The binder covers a patch of strands and neighbouring loops on a carboxypeptidase regulatory-like domain-containing protein from Gemmata. This surface mixes aromatic and aliphatic side chains with acidic and basic ones.

Target sequence: MSTDIRLARALALALVPALAAGCTRGEGGHPTAGQVVWSGGQLGGHFVEVTRVDDLSVRGFGTIGPDGRFALERLVDGKTVPGLPPGEYQARLILTDEGDGQAKKPNVPARYLDQKTAGWRVTVPAPGDVTLTVAPK

Starting minibinder, 76 residues: DEEEVFEKYREKFLDLAREEAADLDYDEDELEEEAEKILRKAIRKIKKANSNKIDARYFYILLRQYFPQELAKFLQ

Predicted starting complex, target first:
Amino acid sequence: MSTDIRLARALALALVPALAAGCTRGEGGHPTAGQVVWSGGQLGGHFVEVTRVDDLSVRGFGTIGPDGRFALERLVDGKTVPGLPPGEYQARLILTDEGDGQAKKPNVPARYLDQKTAGWRVTVPAPGDVTLTVAPK
Amino acid sequence: DEEEVFEKYREKFLDLAREEAADLDYDEDELEEEAEKILRKAIRKIKKANSNKIDARYFYILLRQYFPQELAKFLQ
């Protein structure tokens, strides 16, 4: 008499874990990586910054490698944590002359230094690698 | 030395605070006071959390993230 109820519940629970494999739940950040593409020079050692459009306190950043690639991190209580909360972000470049004795700032068009003018949007979770293209002029 | 770092970045981050508050009606003296407090806190927190493993370039980007996050809370 009581055995039928136990079998029915077991079958319903078996399907859930495969579909919920951690792709949209926000217990941490979603991995977000990409590349900055610019034919006018090198951006290695500079940064990508993203800021969530609905909450300026939610932001991320990534160091640009020599090949233009970056992986976005967020700052939690002074420490970096990989990935970003879900949302729509605006992106920009942050150029720095810190730490390199002879490094010159690249001459990127000024529009890419402000998230409101760069024209770059990043959706998190991203469907794949993010490409941020710097126009040649 | 935290005070040396603060003096290095003070003007840059005061300018940033003015940009963030440009469309808001804040007392300029009050904004400067709060921005300086936030910058000092940011320097302390980032140094404590990362103590001996970051170069000046990375330290700058962490300030650049921490400072606006805290400033947004004050301006809200």

All structures and outcomes here come from computation, not from measurements of binding. Target residues are always marked as such, and the rest belong to the binder. Each variant is built from and compared with the working design, the best one so far.

In helix 2, K45 forms a salt bridge with target D77, while I61 in helix 3 rests on target F47 and F61. Could K45R with I61L strengthen binding?

Prediction: No, it likely reduces binding. R45 keeps the salt bridge and L61 meets both rings, so the contacts do not explain the decline.

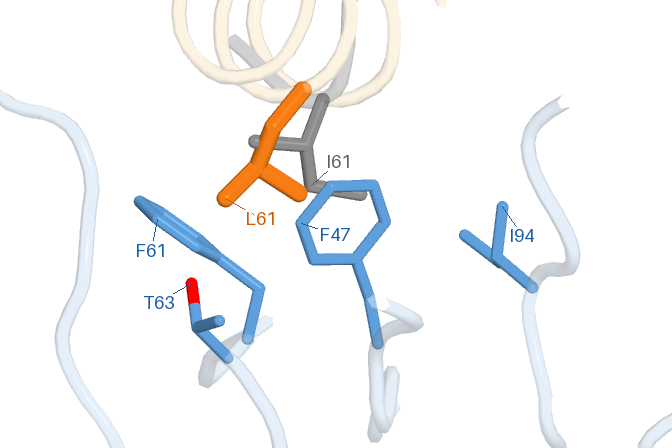
I61L beside target F47, F61 and I94, with the old side chain gray, the new one orange and target residues blue. Dashes in these pictures mark polar contacts in a single prediction; only those that persist from model to model count as bonds in the text.

In helix 3, Y66 lies against target L75 and P68 against target R59. Claim: a variant with Y66F and P68K binds about as well as the working design. True or false?

Prediction: True, they are expected to bind about equally. F66 still meets target L75, and K68 sits near the positive target R59 and R92. New contacts, including a hydrogen bond from Y58 to target E73, may offset that repulsion.

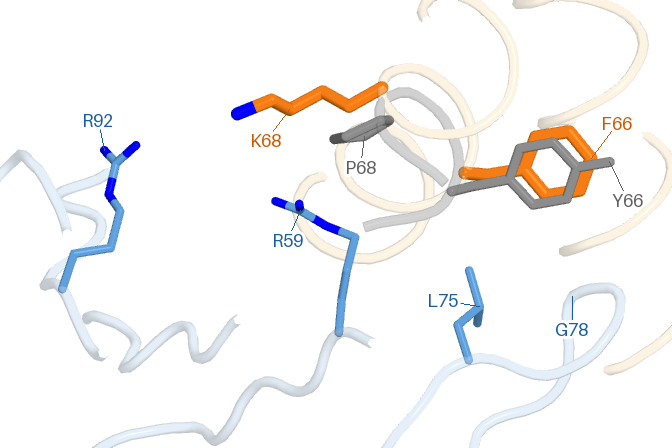
P68K and Y66F with target R59, L75, G78 and R92.

R57 in helix 3 hydrogen-bonds to the backbone of target G45 and touches target T96. R64 lies on target I94, near the like charge of target R92. Can you tell whether R57I with R64E damages the interface?

Prediction: Yes, binding likely suffers greatly. The binder can no longer be placed reliably. Losing the hydrogen bond may matter, as may bringing an acid near target E49, but the two edits cannot be separated.

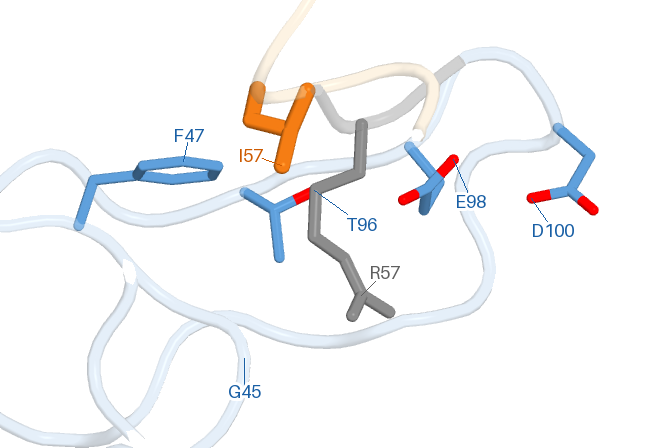
R57I with target G45, F47, T96, E98 and D100.

A56 in helix 3 has no lasting contact with the target. Could A56K improve binding?

Prediction: No, binding likely stays level. K56 reaches target E98 without forming a salt bridge, which may be why it adds little.

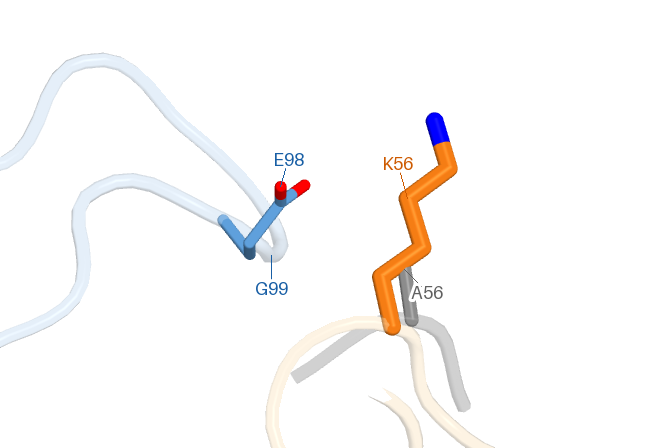
A56K with target E98 and G99.

K47 in helix 2 makes no stable target contact, and Y58 in helix 3 only grazes target F61, T63, E73 and T80. Claim: K47F with Y58K leaves binding about the same. True or false?

Prediction: False; the variant is predicted to bind worse. Neither new residue engages the target. The tyrosine's light contacts may be useful, or phenylalanine may suit helix 2 poorly.

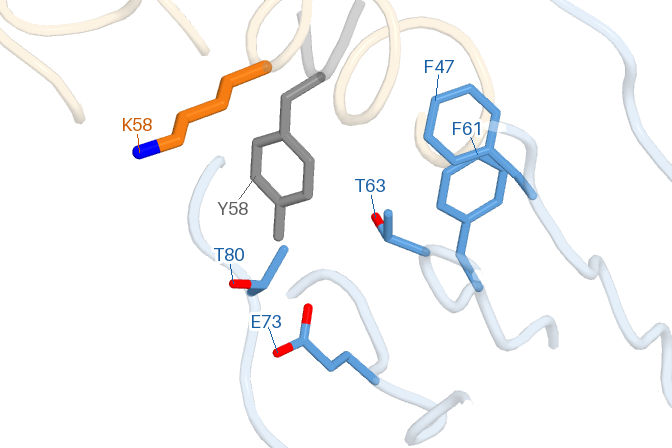
Y58K with target F61, T63, E73 and T80.

K8 in helix 1 has no regular target partner, and I46 in helix 2 just brushes target G78. Would K8L with I46K harm the interface?

Prediction: Yes, binding likely suffers severely. No dependable bound arrangement emerges. A charge at position 46 might disrupt the binder's own hydrophobic packing, although K8L could also contribute.

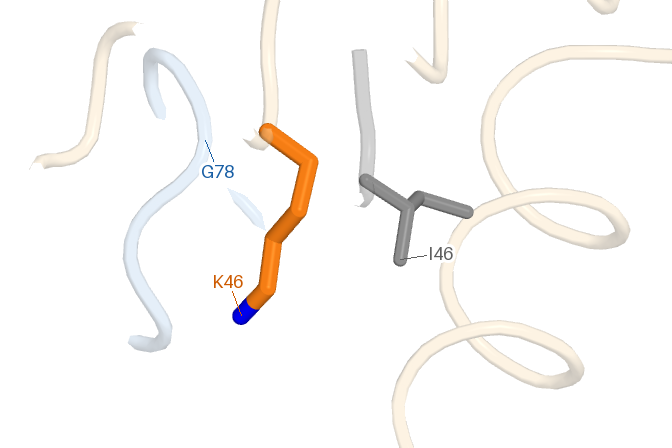
I46K with target G78.

Q65 in helix 3 hydrogen-bonds to target E49 and lies against target F61 and L75. Could Q65T tighten binding?

Prediction: Yes, it likely boosts binding. T65 gives up the hydrogen bond but keeps both hydrophobic contacts. L62 now reaches target L75, and Y66 reaches target D77 and G78, suggesting that the shorter side chain lets the helix settle closer. Q65T joins the working design.

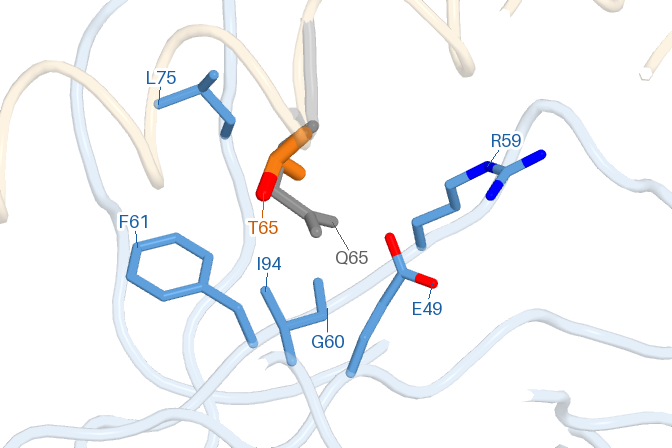
Q65T with target E49, R59, F61 and L75.

I46 skims target G78, and P68 leans on target R59. Claim: a variant with I46S and P68D binds about as well as the working design. True or false?

Prediction: False; modelled binding is far worse, with no trustworthy placement. Aspartate might have paired with target R59, but target E49 is also nearby. This is another collapse involving a polar residue at position 46, which hints that the isoleucine supports the fold.

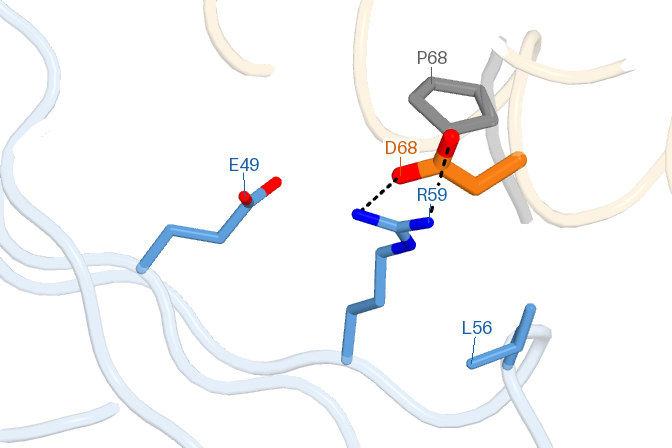
P68D with target E49, L56 and R59.

I43 in helix 2 has no steady partner on the target. Can you tell whether I43V damages the interface?

Prediction: Yes, binding likely suffers. V43 also stays clear of the target, yet K8 and Y9 lose their contacts with target E98. Removing one carbon may alter internal packing enough to shift helix 1.

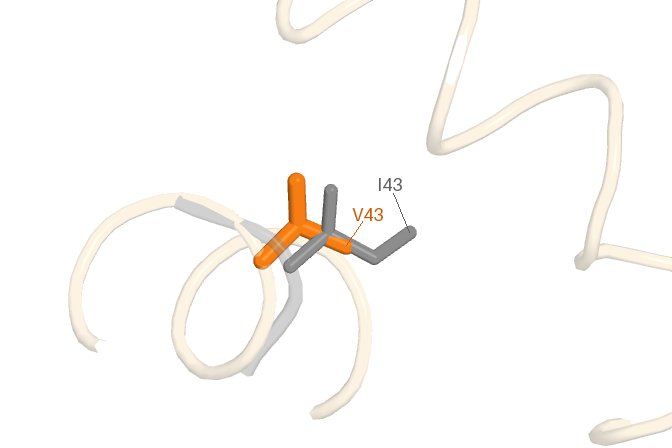
I43V, with no target residue near enough to draw.

In the working design, K8 forms a salt bridge with target E98, and R57 stretches across target G45, F47, T96 and E98. Could K8N with R57T strengthen binding?

Prediction: No, it likely reduces binding. N8 loses the bridge, and T57 reaches only target F47. Removing long, positive side chains beside an acidic loop is a plausible cause, though each edit's share is unknown.

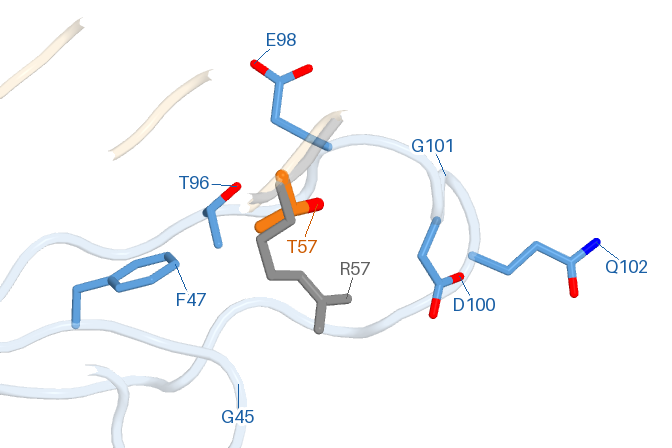
R57T with target G45, F47, T96, E98 and D100.

T65 sits against target F61 and L75. Claim: the T65E variant and the working design bind about equally. True or false?

Prediction: False; the variant is expected to bind worse. E65 gains a salt bridge with target R59 but approaches the negative target E49, and both it and L62 lose touch with target L75. Repulsion and lost packing appear to outweigh the bridge here.

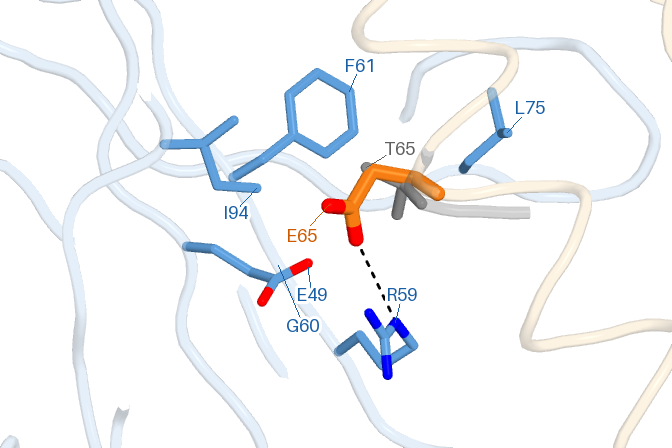
T65E with target E49, R59, F61 and L75.

K12 in helix 1 makes only glancing contact with target E98. Would K12R hurt the interface?

Prediction: No, binding likely holds. R12 forms a salt bridge with target E98 while I61 slips off target I94, and these changes may cancel. The edit is not kept.

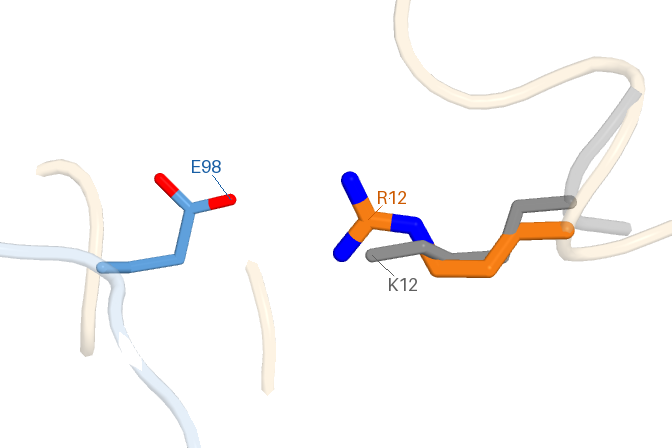
K12R with target E98.

Y66 touches target L75, D77 and G78. Further along helix 3, Q69 meets target S57 and R59 and hydrogen-bonds to the backbone of target L75. Could Y66F with Q69N improve binding?

Prediction: No, it likely reduces binding sharply, leaving the binder's position uncertain. Y66F was tolerated in an earlier pairing, so suspicion falls on asparagine being too short for the backbone bond. However, Y66 has gained contacts since then and may also matter.

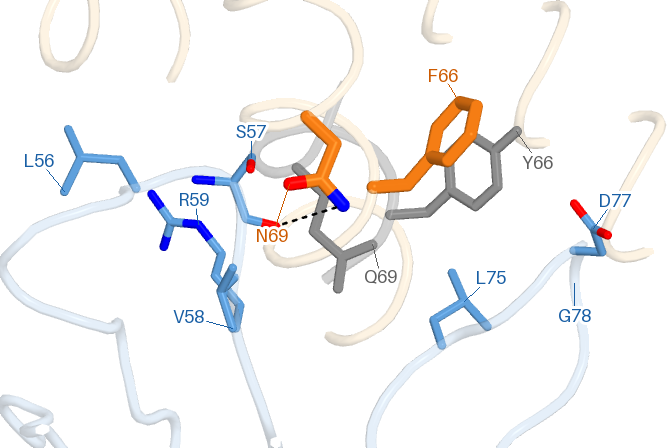
Q69N and Y66F with target S57, R59, L75, D77 and G78.

D23 lies in a loop without a stable target contact, and P68 rests on target R59. Claim: D23E with P68L leaves binding about the same. True or false?

Prediction: False; the variant is predicted to bind far better. E23 forms a salt bridge with target K116, and L68 lies against target R59. New salt bridges link K12 to target E98 and E20 to target R92, and Y58 hydrogen-bonds to target E73, though some packing is lost elsewhere. Glutamate's longer reach may help, as may replacing proline with a residue that favors helices. Both edits are carried forward.

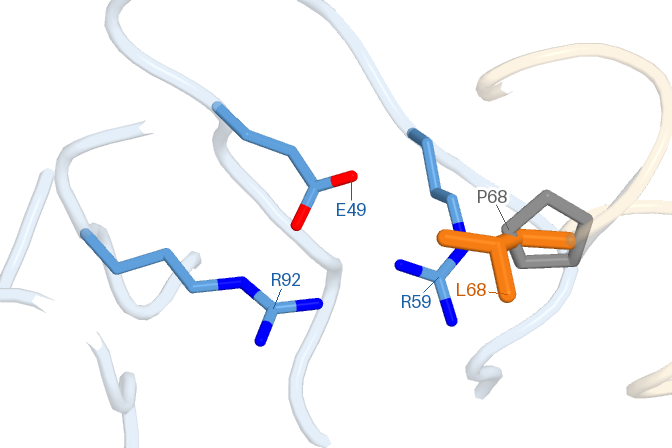
P68L with target E49, R59 and R92.

In helix 3, I61 contacts target F47 and F61, and K73 contacts target S57. Can you tell whether I61M with K73R damages the interface?

Prediction: No, it likely benefits binding. M61 keeps both rings and adds target I94, while R73 still meets target S57. Flexible methionine may fill this hydrophobic patch better, although its effect is not isolated and some contacts, including E20's salt bridge, disappear. Both edits enter the working design.

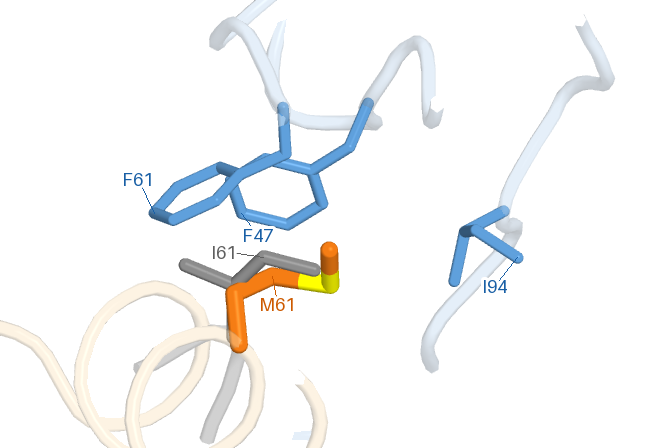
I61M with target F47, F61 and I94.

K12 now has a salt bridge with target E98, and R73 touches target S57. Could K12R with R73K tighten binding?

Prediction: No, binding likely stays level. Both contacts persist, so either basic residue seems to serve at these positions. That points indirectly to M61 as the source of the previous gain.

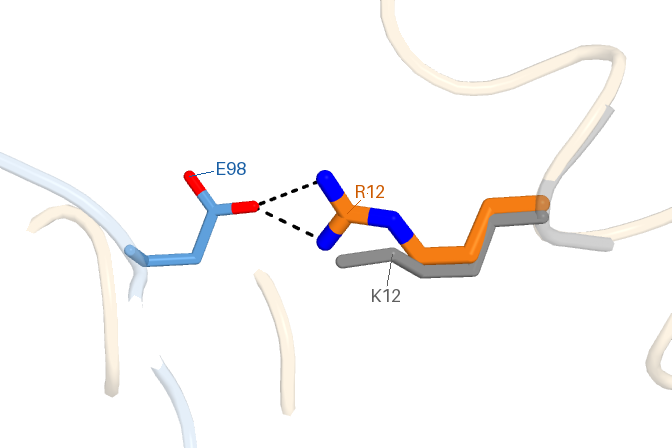
K12R beside target E98.

The loop residue N50 hydrogen-bonds to the backbone of target G78, and T65 meets target R59, F61 and L75. Claim: a variant with N50H and T65E binds about as well as the working design. True or false?

Prediction: True, computed binding is about equal. H50 keeps the hydrogen bond and adds contact with target T80, while E65 again lies between target R59 and E49. Histidine, or the edits adopted since T65E was tried alone, may offset the glutamate's cost. Neither edit is kept.

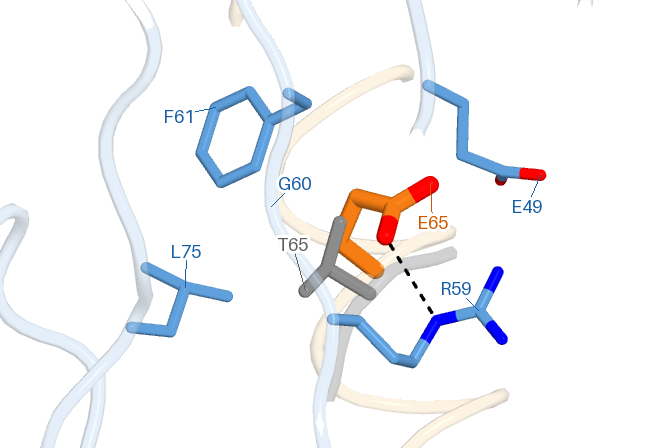
T65E among target E49, R59, F61 and L75.

K37 in helix 2 makes no sustained target contact. Would K37M harm the interface?

Prediction: No, binding likely holds. M37 also stays outside the interface, which probably explains why little changes, although Y58 loses its packing against target T80. The edit is not kept.

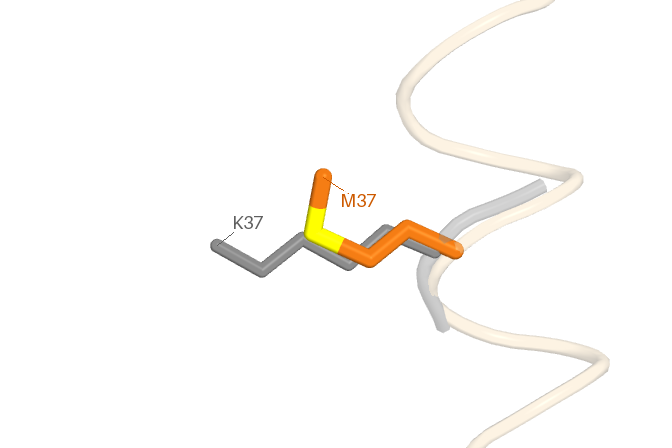
K37M, with no target residue close enough to show.

The best design overall carries D23E, I61M, Q65T, P68L and K73R. It has a confidently modelled interface and is predicted to bind far better than the starting binder.

Final sequence: DEEEVFEKYREKFLDLAREEAAELDYDEDELEEEAEKILRKAIRKIKKANSNKIDARYFYMLLRTYFLQELARFLQ

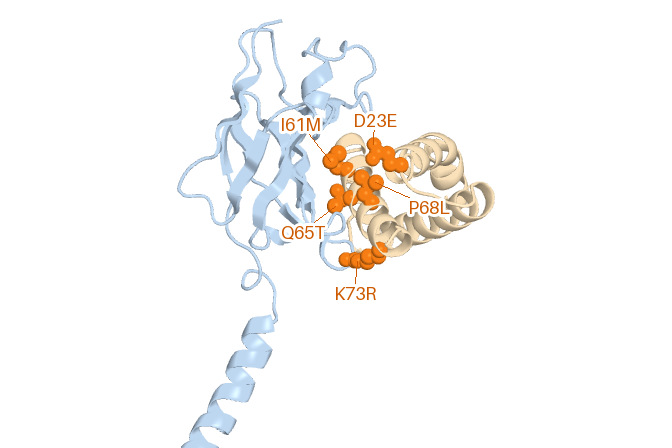
The final complex, with the target pale blue, the binder pale orange and side chains that differ from the start as orange spheres.

The predictions favor a binder that lays helix 3 across target F47, F61, L75 and I94. They prefer a flexible hydrophobic residue such as methionine at position 61 and compact threonine at 65. Leucine at 68 is favored in combination with glutamate at 23. Y58 and Q69 appear worth keeping for their blend of packing and hydrogen bonds, though both were changed only alongside other edits.

Around that centre, the models favor long, positive side chains at positions 8, 12 and 57 facing the acidic loop of target E98 and D100, with K45 and N50 holding target D77 and G78. They argue against shortening R57 or Q69, making I46 polar, or trimming I43, which matters even without touching the target. Acids at positions 64, 65 or 68, near target E49, are also best avoided, since no variant containing one improves predicted binding.